# Fitting a nanobody to a MADS-box protein

On this MADS-box protein, a helix lies beside a short strand and the loop that follows it, forming a surface of aromatic, aliphatic and charged side chains. Our binder, a 113-residue nanobody, covers that patch.

Target sequence: MGRGKVELKRIENKINRQVTFAKRRNGLLKKAYELSVLCDAEVALIIFSNRGKLYEFCSGPSMAKTLERYHRCSYGALELHHQPEIETQRRYQEYLKLKSKVEALQQTQRNLLGEELEHLDVKELEQLERQLDSSLKQIRSNKTQQMLDQLSDLHRKRCCWKLTVS

Starting nanobody: QVQLQESGGGLVQPGGSLRLSCAASGTIDDDNILGWYRQAPGKERELVASILGSGMIKYAESVEGRFTISRDNVKNTLYLQMNSLKPEDTAMYYCRDFMDSSWGQGTQVTVSS

Predicted complex (target, then binder):
Amino acid sequence: MGRGKVELKRIENKINRQVTFAKRRNGLLKKAYELSVLCDAEVALIIFSNRGKLYEFCSGPSMAKTLERYHRCSYGALELHHQPEIETQRRYQEYLKLKSKVEALQQTQRNLLGEELEHLDVKELEQLERQLDSSLKQIRSNKTQQMLDQLSDLHRKRCCWKLTVS
Amino acid sequence: QVQLQESGGGLVQPGGSLRLSCAASGTIDDDNILGWYRQAPGKERELVASILGSGMIKYAESVEGRFTISRDNVKNTLYLQMNSLKPEDTAMYYCRDFMDSSWGQGTQVTVSS
């Protein structure tokens, strides 16, 4: 960045702010890419816009692997320190547990929708089939109960009408 | 911002060649970083090759020497020339502008004997 008379201040116009964000983001990505190619550096870039949209770049095989490397470097250094590093390590272990649960739930969701079934053996397919049958029975029970409630409501309205007419 | 559409996939025998194309709906700027990704069943998407401008190119180790990325700014098209194809190259191939968070439908490449 040059040192001339350029002054940076918060941009108040929404449209100009969006254009500037896109332009500056792309410039940052370009510099990250250049660094990775020219210097053989492993680079990860993570940007959240003010609306929460994620933009990312990773020069390595995947962002997950680069983040693991980052955590190992931070993790190893923290093992040489006292109580605050232990708390950070505990939070990272919680993160790993939650990530695993999310991935498992996402896989289960895909299987329930009939996706990625080719990786399941016969026993796993039978378990999925039983799960779907159980869910269908519950749906049918709820549907029946709602129809019974509607019938009861109509009966009460009929009784109420008779009382007001008489 | 720029819409990208993949084509050129197909079935090919080991040792064969394919050329993938990625057509852009608008002008490709020299400042755009474009790349090809692939995703085999049950695996993560991985970067195969990328290019900034006309000359700053990076390849995954698994494809270096066999694949060539190029772009034609007159036709607004990104190419991936794939030579000496192996069964492990079988995947859905996607092109992407590195600042775009969305993915297209991709083009299937199947390498089998």

Every structure here is a computer model, and every outcome is calculated from those models rather than measured. Residues are numbered sequentially along each chain, not by an antibody scheme. All mutations are in the binder, and each mutant is compared with the parent sequence, the best design so far.

## Mutant 1

In CDR3, Ser101 only grazes target Lys53. Does Ser101 to Gln improve binding?

Prediction: Yes, an improvement.

Gln101 rests against target Tyr55 and hydrogen-bonds to the backbone of Glu56, probably because the longer side chain can reach the strand. It joins the parent sequence.

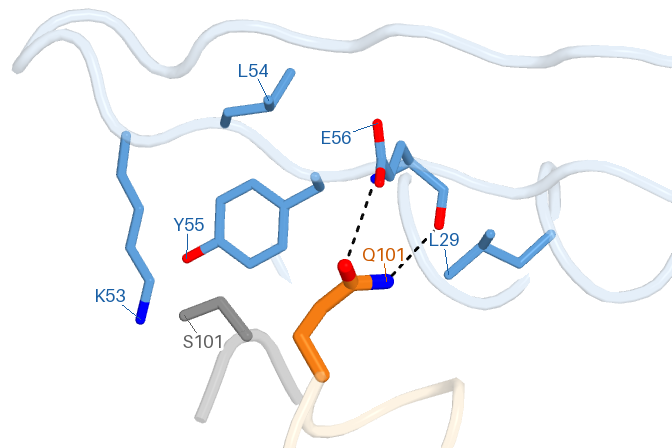
Ser101 to Gln, with the old side chain gray, the new one orange, and target residues including Tyr55 and Glu56 blue. These views use one predicted model apiece and draw its polar contacts as dashes; the discussion ignores those that don't recur across predictions.

## Mutant 2

Met56 in CDR2 covers target Tyr33, Glu34, Val37 and Leu38, while Met99 in CDR3 meets target Asn26 and Leu29. Is binding preserved, improved or reduced following Met56 to Tyr and Met99 to Gln?

Prediction: Reduced.

Tyr56 loses target Glu34, and Gln99 loses target Asn26. Thinner packing along the helix may be the cost, though either mutation could be responsible.

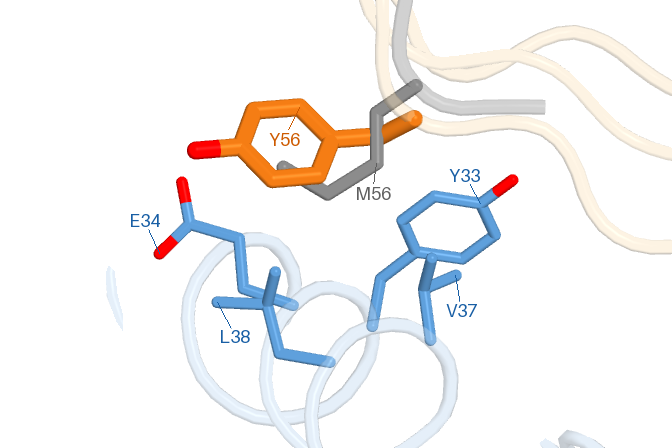
Met56 to Tyr beside target Tyr33, Glu34, Val37 and Leu38.

## Mutant 3

Leu52 in CDR2 lies against target Lys30, Tyr33 and Glu34; Arg96 in CDR3 skims target Glu56. Should we expect Leu52 to Met and Arg96 to Asn to improve the binder?

Prediction: No, expect a decline.

Met52 gives up target Lys30, Asn96 finds no lasting partner, and binder Met56 stops packing against target Tyr33. CDR2 may sit less snugly.

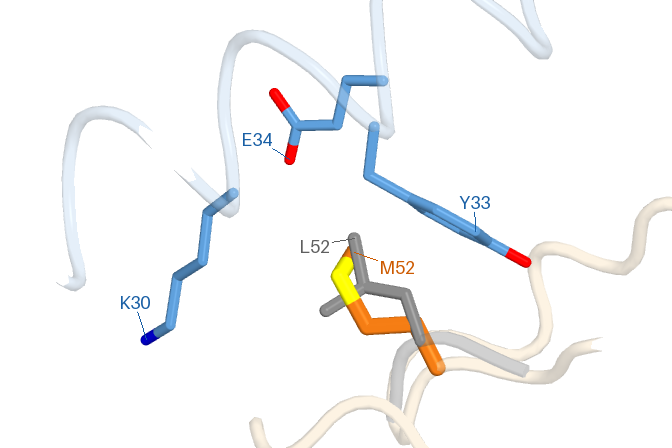
Leu52 to Met beside target Lys30, Tyr33 and Glu34.

## Mutant 4

Ile57 in CDR2 just brushes target Tyr33 and Val37. Is binding lost with Ile57 to Val?

Prediction: No, it's preserved.

Valine makes the same faint contacts, so the missing carbon probably contributes little. The parent sequence keeps isoleucine.

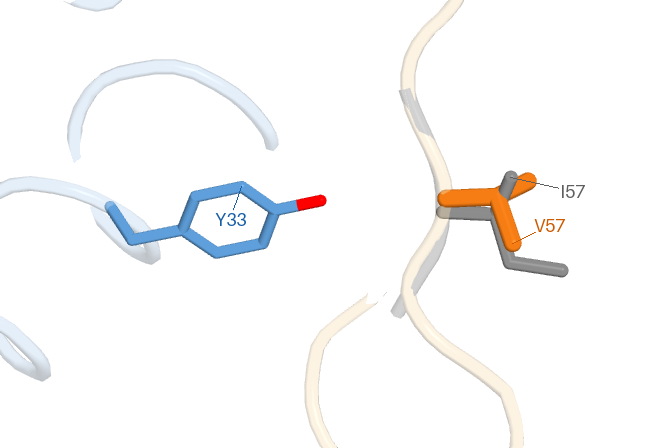
Ile57 to Val near target Tyr33.

## Mutant 5

Lys58 in CDR2 leans on target Val37. Good or bad for binding: Lys58 to Ile?

Prediction: Very bad.

The mutant has no reliably modelled placement, so its contacts are unknown. A branched, nonpolar side chain may fit poorly where a flexible, polar one sat.

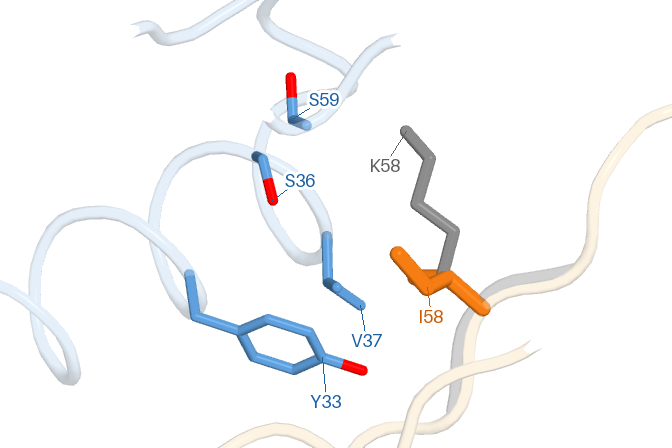
Lys58 to Ile, overlaid on the parent's pose, near target Val37 and Ser59.

## Mutant 6

In CDR2, Ile51's backbone hydrogen-bonds to target Tyr33, and Leu52 touches target Lys30, Tyr33 and Glu34. Is Ile51 to Phe with Leu52 to Ile an improvement?

Prediction: No, a large regression.

No trustworthy complex emerges. Added bulk or branching near the backbone might distort the loop, but the two effects cannot be separated.

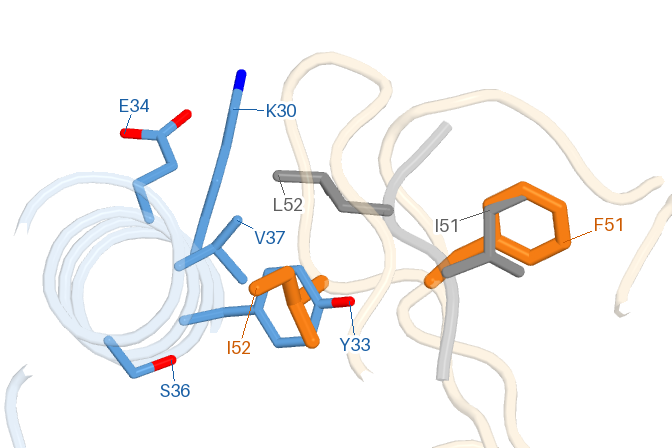
Ile51 to Phe and Leu52 to Ile, overlaid on the parent's pose, near target Lys30, Tyr33 and Glu34.

## Mutant 7

Met56 covers target Tyr33, Glu34, Val37 and Leu38, while Phe98 in CDR3 meets target Phe57. Is binding preserved, improved or reduced following Met56 to Leu and Phe98 to Tyr?

Prediction: Preserved.

Leu56 retains its backbone bond to target Tyr33 and packs against the other three, while Tyr98 still meets target Phe57. Similar chemistry seems to suffice, but neither mutation is kept.

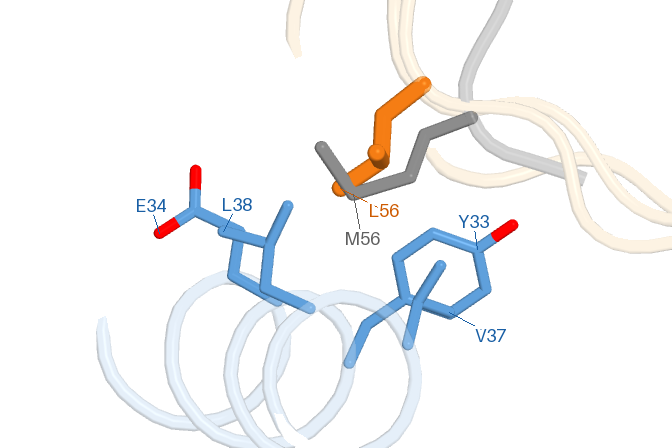
Met56 to Leu beside target Tyr33, Glu34, Val37 and Leu38.

## Mutant 8

Ile33 in CDR1 touches target Leu29 and Tyr33; Met99 touches target Asn26 and Leu29. If we introduce Ile33 to Leu and Met99 to Asn, should the binder improve?

Prediction: Yes, improvement expected.

Leu33 additionally reaches target Phe57. Asn99 hydrogen-bonds to target Asn26 and, through its backbone, Arg25. Binder Phe98 gains target Leu29 and binder Lys58 gains a backbone bond to target Tyr33, although binder Leu52 loses target Glu34. The new bonds and packing plausibly outweigh that loss. Both mutations carry forward.

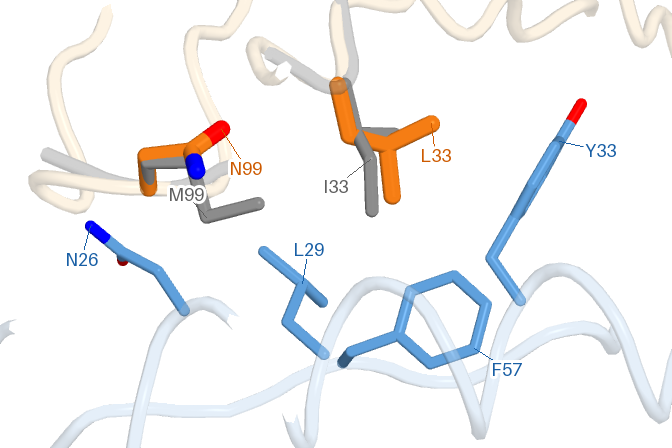
Ile33 to Leu and Met99 to Asn, with the old binder overlaid on the new pose, near target Asn26, Leu29 and Phe57.

## Mutant 9

Lys58 now bonds to target Tyr33 through its backbone. Is binding lost with Lys58 to Asn?

Prediction: No, it's preserved.

Asn58 keeps that bond and touches target Val37. A positive charge appears dispensable here, suggesting that isoleucine's problem is shape or hydrophobicity. Lysine stays.

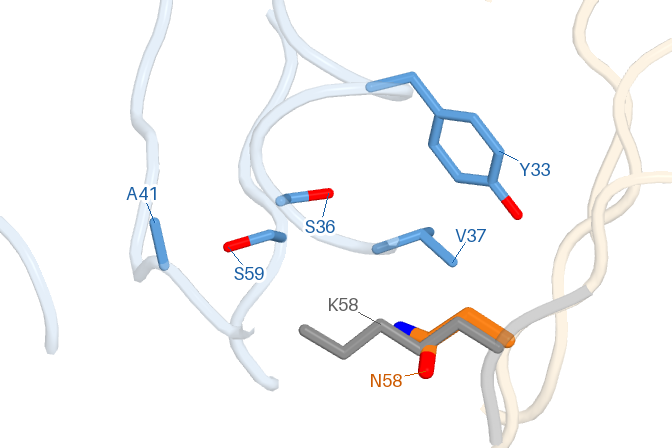
Lys58 to Asn near target Tyr33 and Val37.

## Mutant 10

Asn99 bonds to target Arg25 and Asn26, and Gln101 engages target Tyr55 and the Glu56 backbone. Good or bad for binding: Asn99 to Glu with Gln101 to Asn?

Prediction: Very bad.

Glu99 forms a salt bridge with target Lys30 but loses the Asn26 hydrogen bond. The shorter Asn101 keeps target Tyr55 but misses the Glu56 backbone, which binder Arg96 picks up. The new interactions apparently cannot replace well-placed amides.

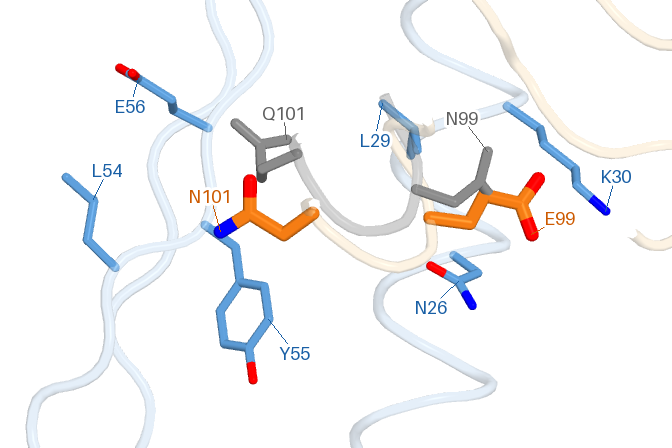
Asn99 to Glu and Gln101 to Asn near target Asn26, Lys30, Tyr55 and Glu56.

## Mutant 11

Ile57 and Arg96 hardly reach the target, whereas Phe98 contacts target Leu29 and Phe57, and Gln101 holds the strand. Does combining Ile57 to Thr, Arg96 to Asn, Phe98 to Tyr and Gln101 to Tyr improve binding?

Prediction: No, a large regression.

The binder cannot be placed with confidence. Losing glutamine's hydrogen bond is one possible cause among several.

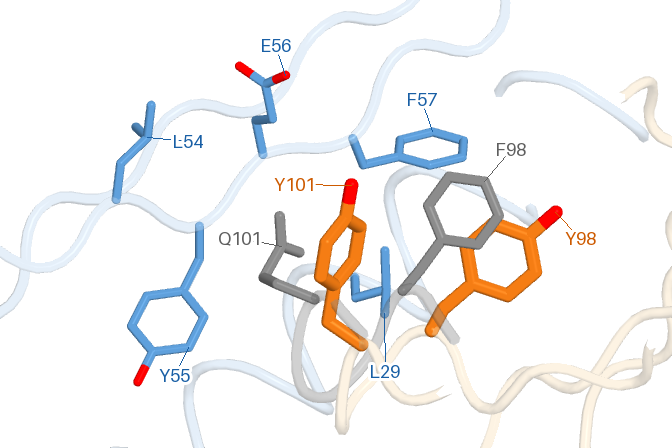
Gln101 to Tyr and Phe98 to Tyr near target Tyr55, Glu56 and Phe57.

## Mutant 12

Leu33 and Phe98 both touch target Leu29 and Phe57, and Leu33 also meets target Tyr33. Is binding preserved, improved or reduced following Leu33 to Ile and Phe98 to Tyr?

Prediction: Reduced.

Ile33 loses target Phe57, Tyr98 loses target Leu29, and binder Lys58 drops its backbone bond. The hydrophobic cluster seems to loosen, despite a new bond from binder Arg96 to the strand.

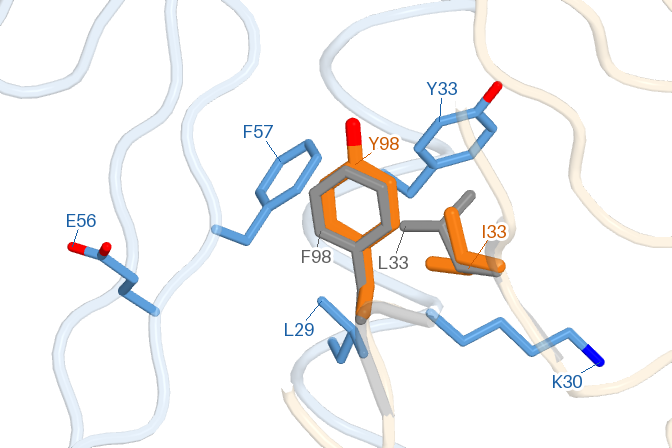
Leu33 to Ile and Phe98 to Tyr near target Leu29, Tyr33 and Phe57.

## Mutant 13

Ser50 in CDR2 hydrogen-bonds to target Tyr33 through both backbone and side chain; Ile57 only brushes the helix. Should Ser50 to Phe and Ile57 to Met improve the binder?

Prediction: No, expect a steep decline.

Phe50 presses against target Tyr33, Phe57 and Ser59 but makes neither bond. Met57 stays peripheral, and contacts rearrange elsewhere. Extra packing is probably a poor trade for serine's compact, polar fit.

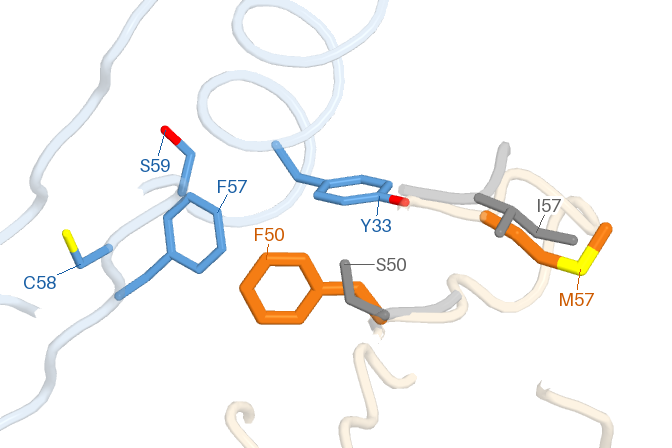
Ser50 to Phe and Ile57 to Met near target Tyr33, Phe57 and Ser59.

## Mutant 14

Leu33 and Phe98 share the hydrophobic patch around target Leu29 and Phe57. Is binding lost with Leu33 to Gln and Phe98 to Tyr?

Prediction: Yes, binding declines sharply.

No dependable pose results. Mutant 12 differs only in having isoleucine at binder position 33 and suffers less, suggesting that this greasy patch accommodates a polar amide poorly.

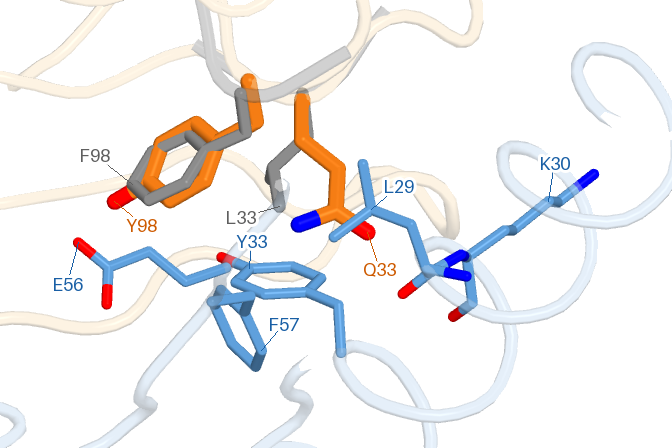
Leu33 to Gln and Phe98 to Tyr, overlaid on the parent's pose, near target Leu29, Tyr33 and Phe57.

## Mutant 15

Leu33 touches target Leu29, Tyr33 and Phe57, and Leu52 touches target Lys30 and Tyr33. Binder Ile57 and Arg96 make only glancing contacts. Good or bad for binding: Leu33 to Ile, Leu52 to Gly, Ile57 to Val and Arg96 to His?

Prediction: Good.

Local contacts don't explain it: Ile33 loses target Phe57, Gly52 and Val57 scarcely reach the helix, and His96 has no stable partner. Elsewhere, binder Ile51 gains a backbone bond to target Tyr33, while binder Lys58 trades its own for a salt bridge with target Asp40. Binder Asp31 loses its bridge to target Lys30. Glycine may let CDR2 settle differently, but no single mutation can be credited. All four carry forward.

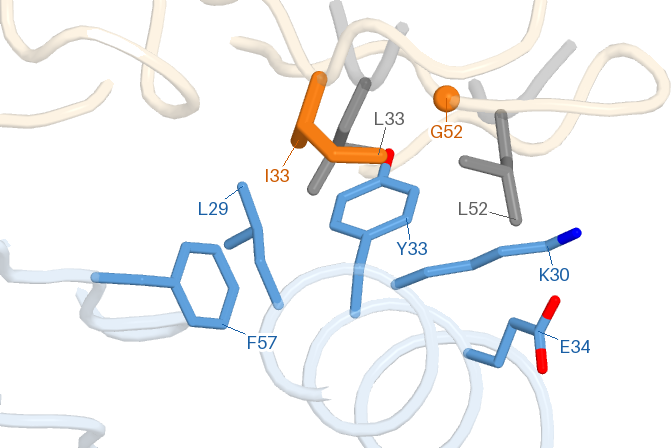
Leu33 to Ile and Leu52 to Gly near target Leu29, Lys30 and Tyr33.

## Mutant 16

Ser50 hydrogen-bonds to target Tyr33, and Phe98 sits against target Leu29 and Phe57. Is Ser50 to Arg with Phe98 to Asn an improvement?

Prediction: No, a large regression.

Arg50 and Asn98 bond to the target backbone at Cys58 and Glu56, respectively. The binder shifts, regaining its salt bridge to target Lys30 but losing bonds to target Tyr33, Asp40 and Pro61. Arginine's bulk, the missing aromatic ring or both may be responsible.

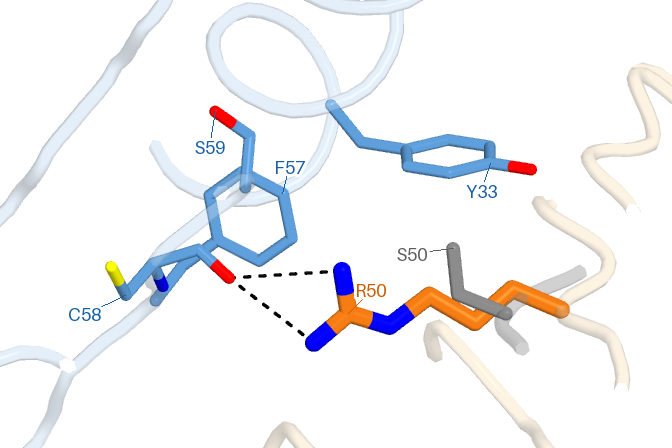
Ser50 to Arg near target Tyr33, Phe57 and Cys58.

## The resulting design

Mutant 15 is the best overall, with a confidently modelled interface and far better predicted binding than the start. It carries Leu52 to Gly, Ile57 to Val, Arg96 to His, Met99 to Asn and Ser101 to Gln; position 33 is isoleucine again.

Final sequence: QVQLQESGGGLVQPGGSLRLSCAASGTIDDDNILGWYRQAPGKERELVASIGGSGMVKYAESVEGRFTISRDNVKNTLYLQMNSLKPEDTAMYYCHDFNDQSWGQGTQVTVSS

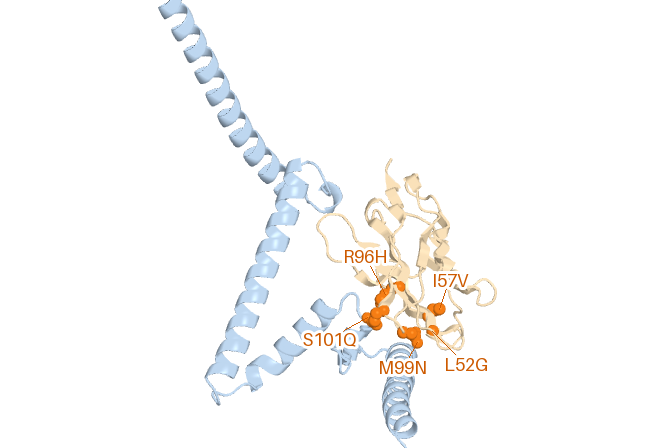
The final complex, with the target pale blue, the binder pale orange and side chains that differ from the start as orange spheres.

## What this target wants

The predictions favor hydrogen bonds around target Tyr33, supplied by a small Ser50 and the CDR2 backbone. Hydrophobic binder residues flank them: Ile or Leu at 33 and Phe98 over the patch formed by target Leu29 and Phe57, and Met or Leu at 56 against target Val37 and Leu38.

In CDR3, they favor neutral amides of suitable reach, Asn99 for target Asn26 and Gln101 for the target Glu56 backbone. Binder position 58 suits a polar residue, with lysine able to pair with target Asp40. In the final model, framework Lys43 and Leu47 also engage target Glu116 and Pro61, respectively.

The predictions disfavor isoleucine at binder position 58. With less certainty, because these mutations come in combinations, they also disfavor bulk at 50 or 51, polarity at 33, loss of the ring at 98, and replacing the amides Asn99 and Gln101.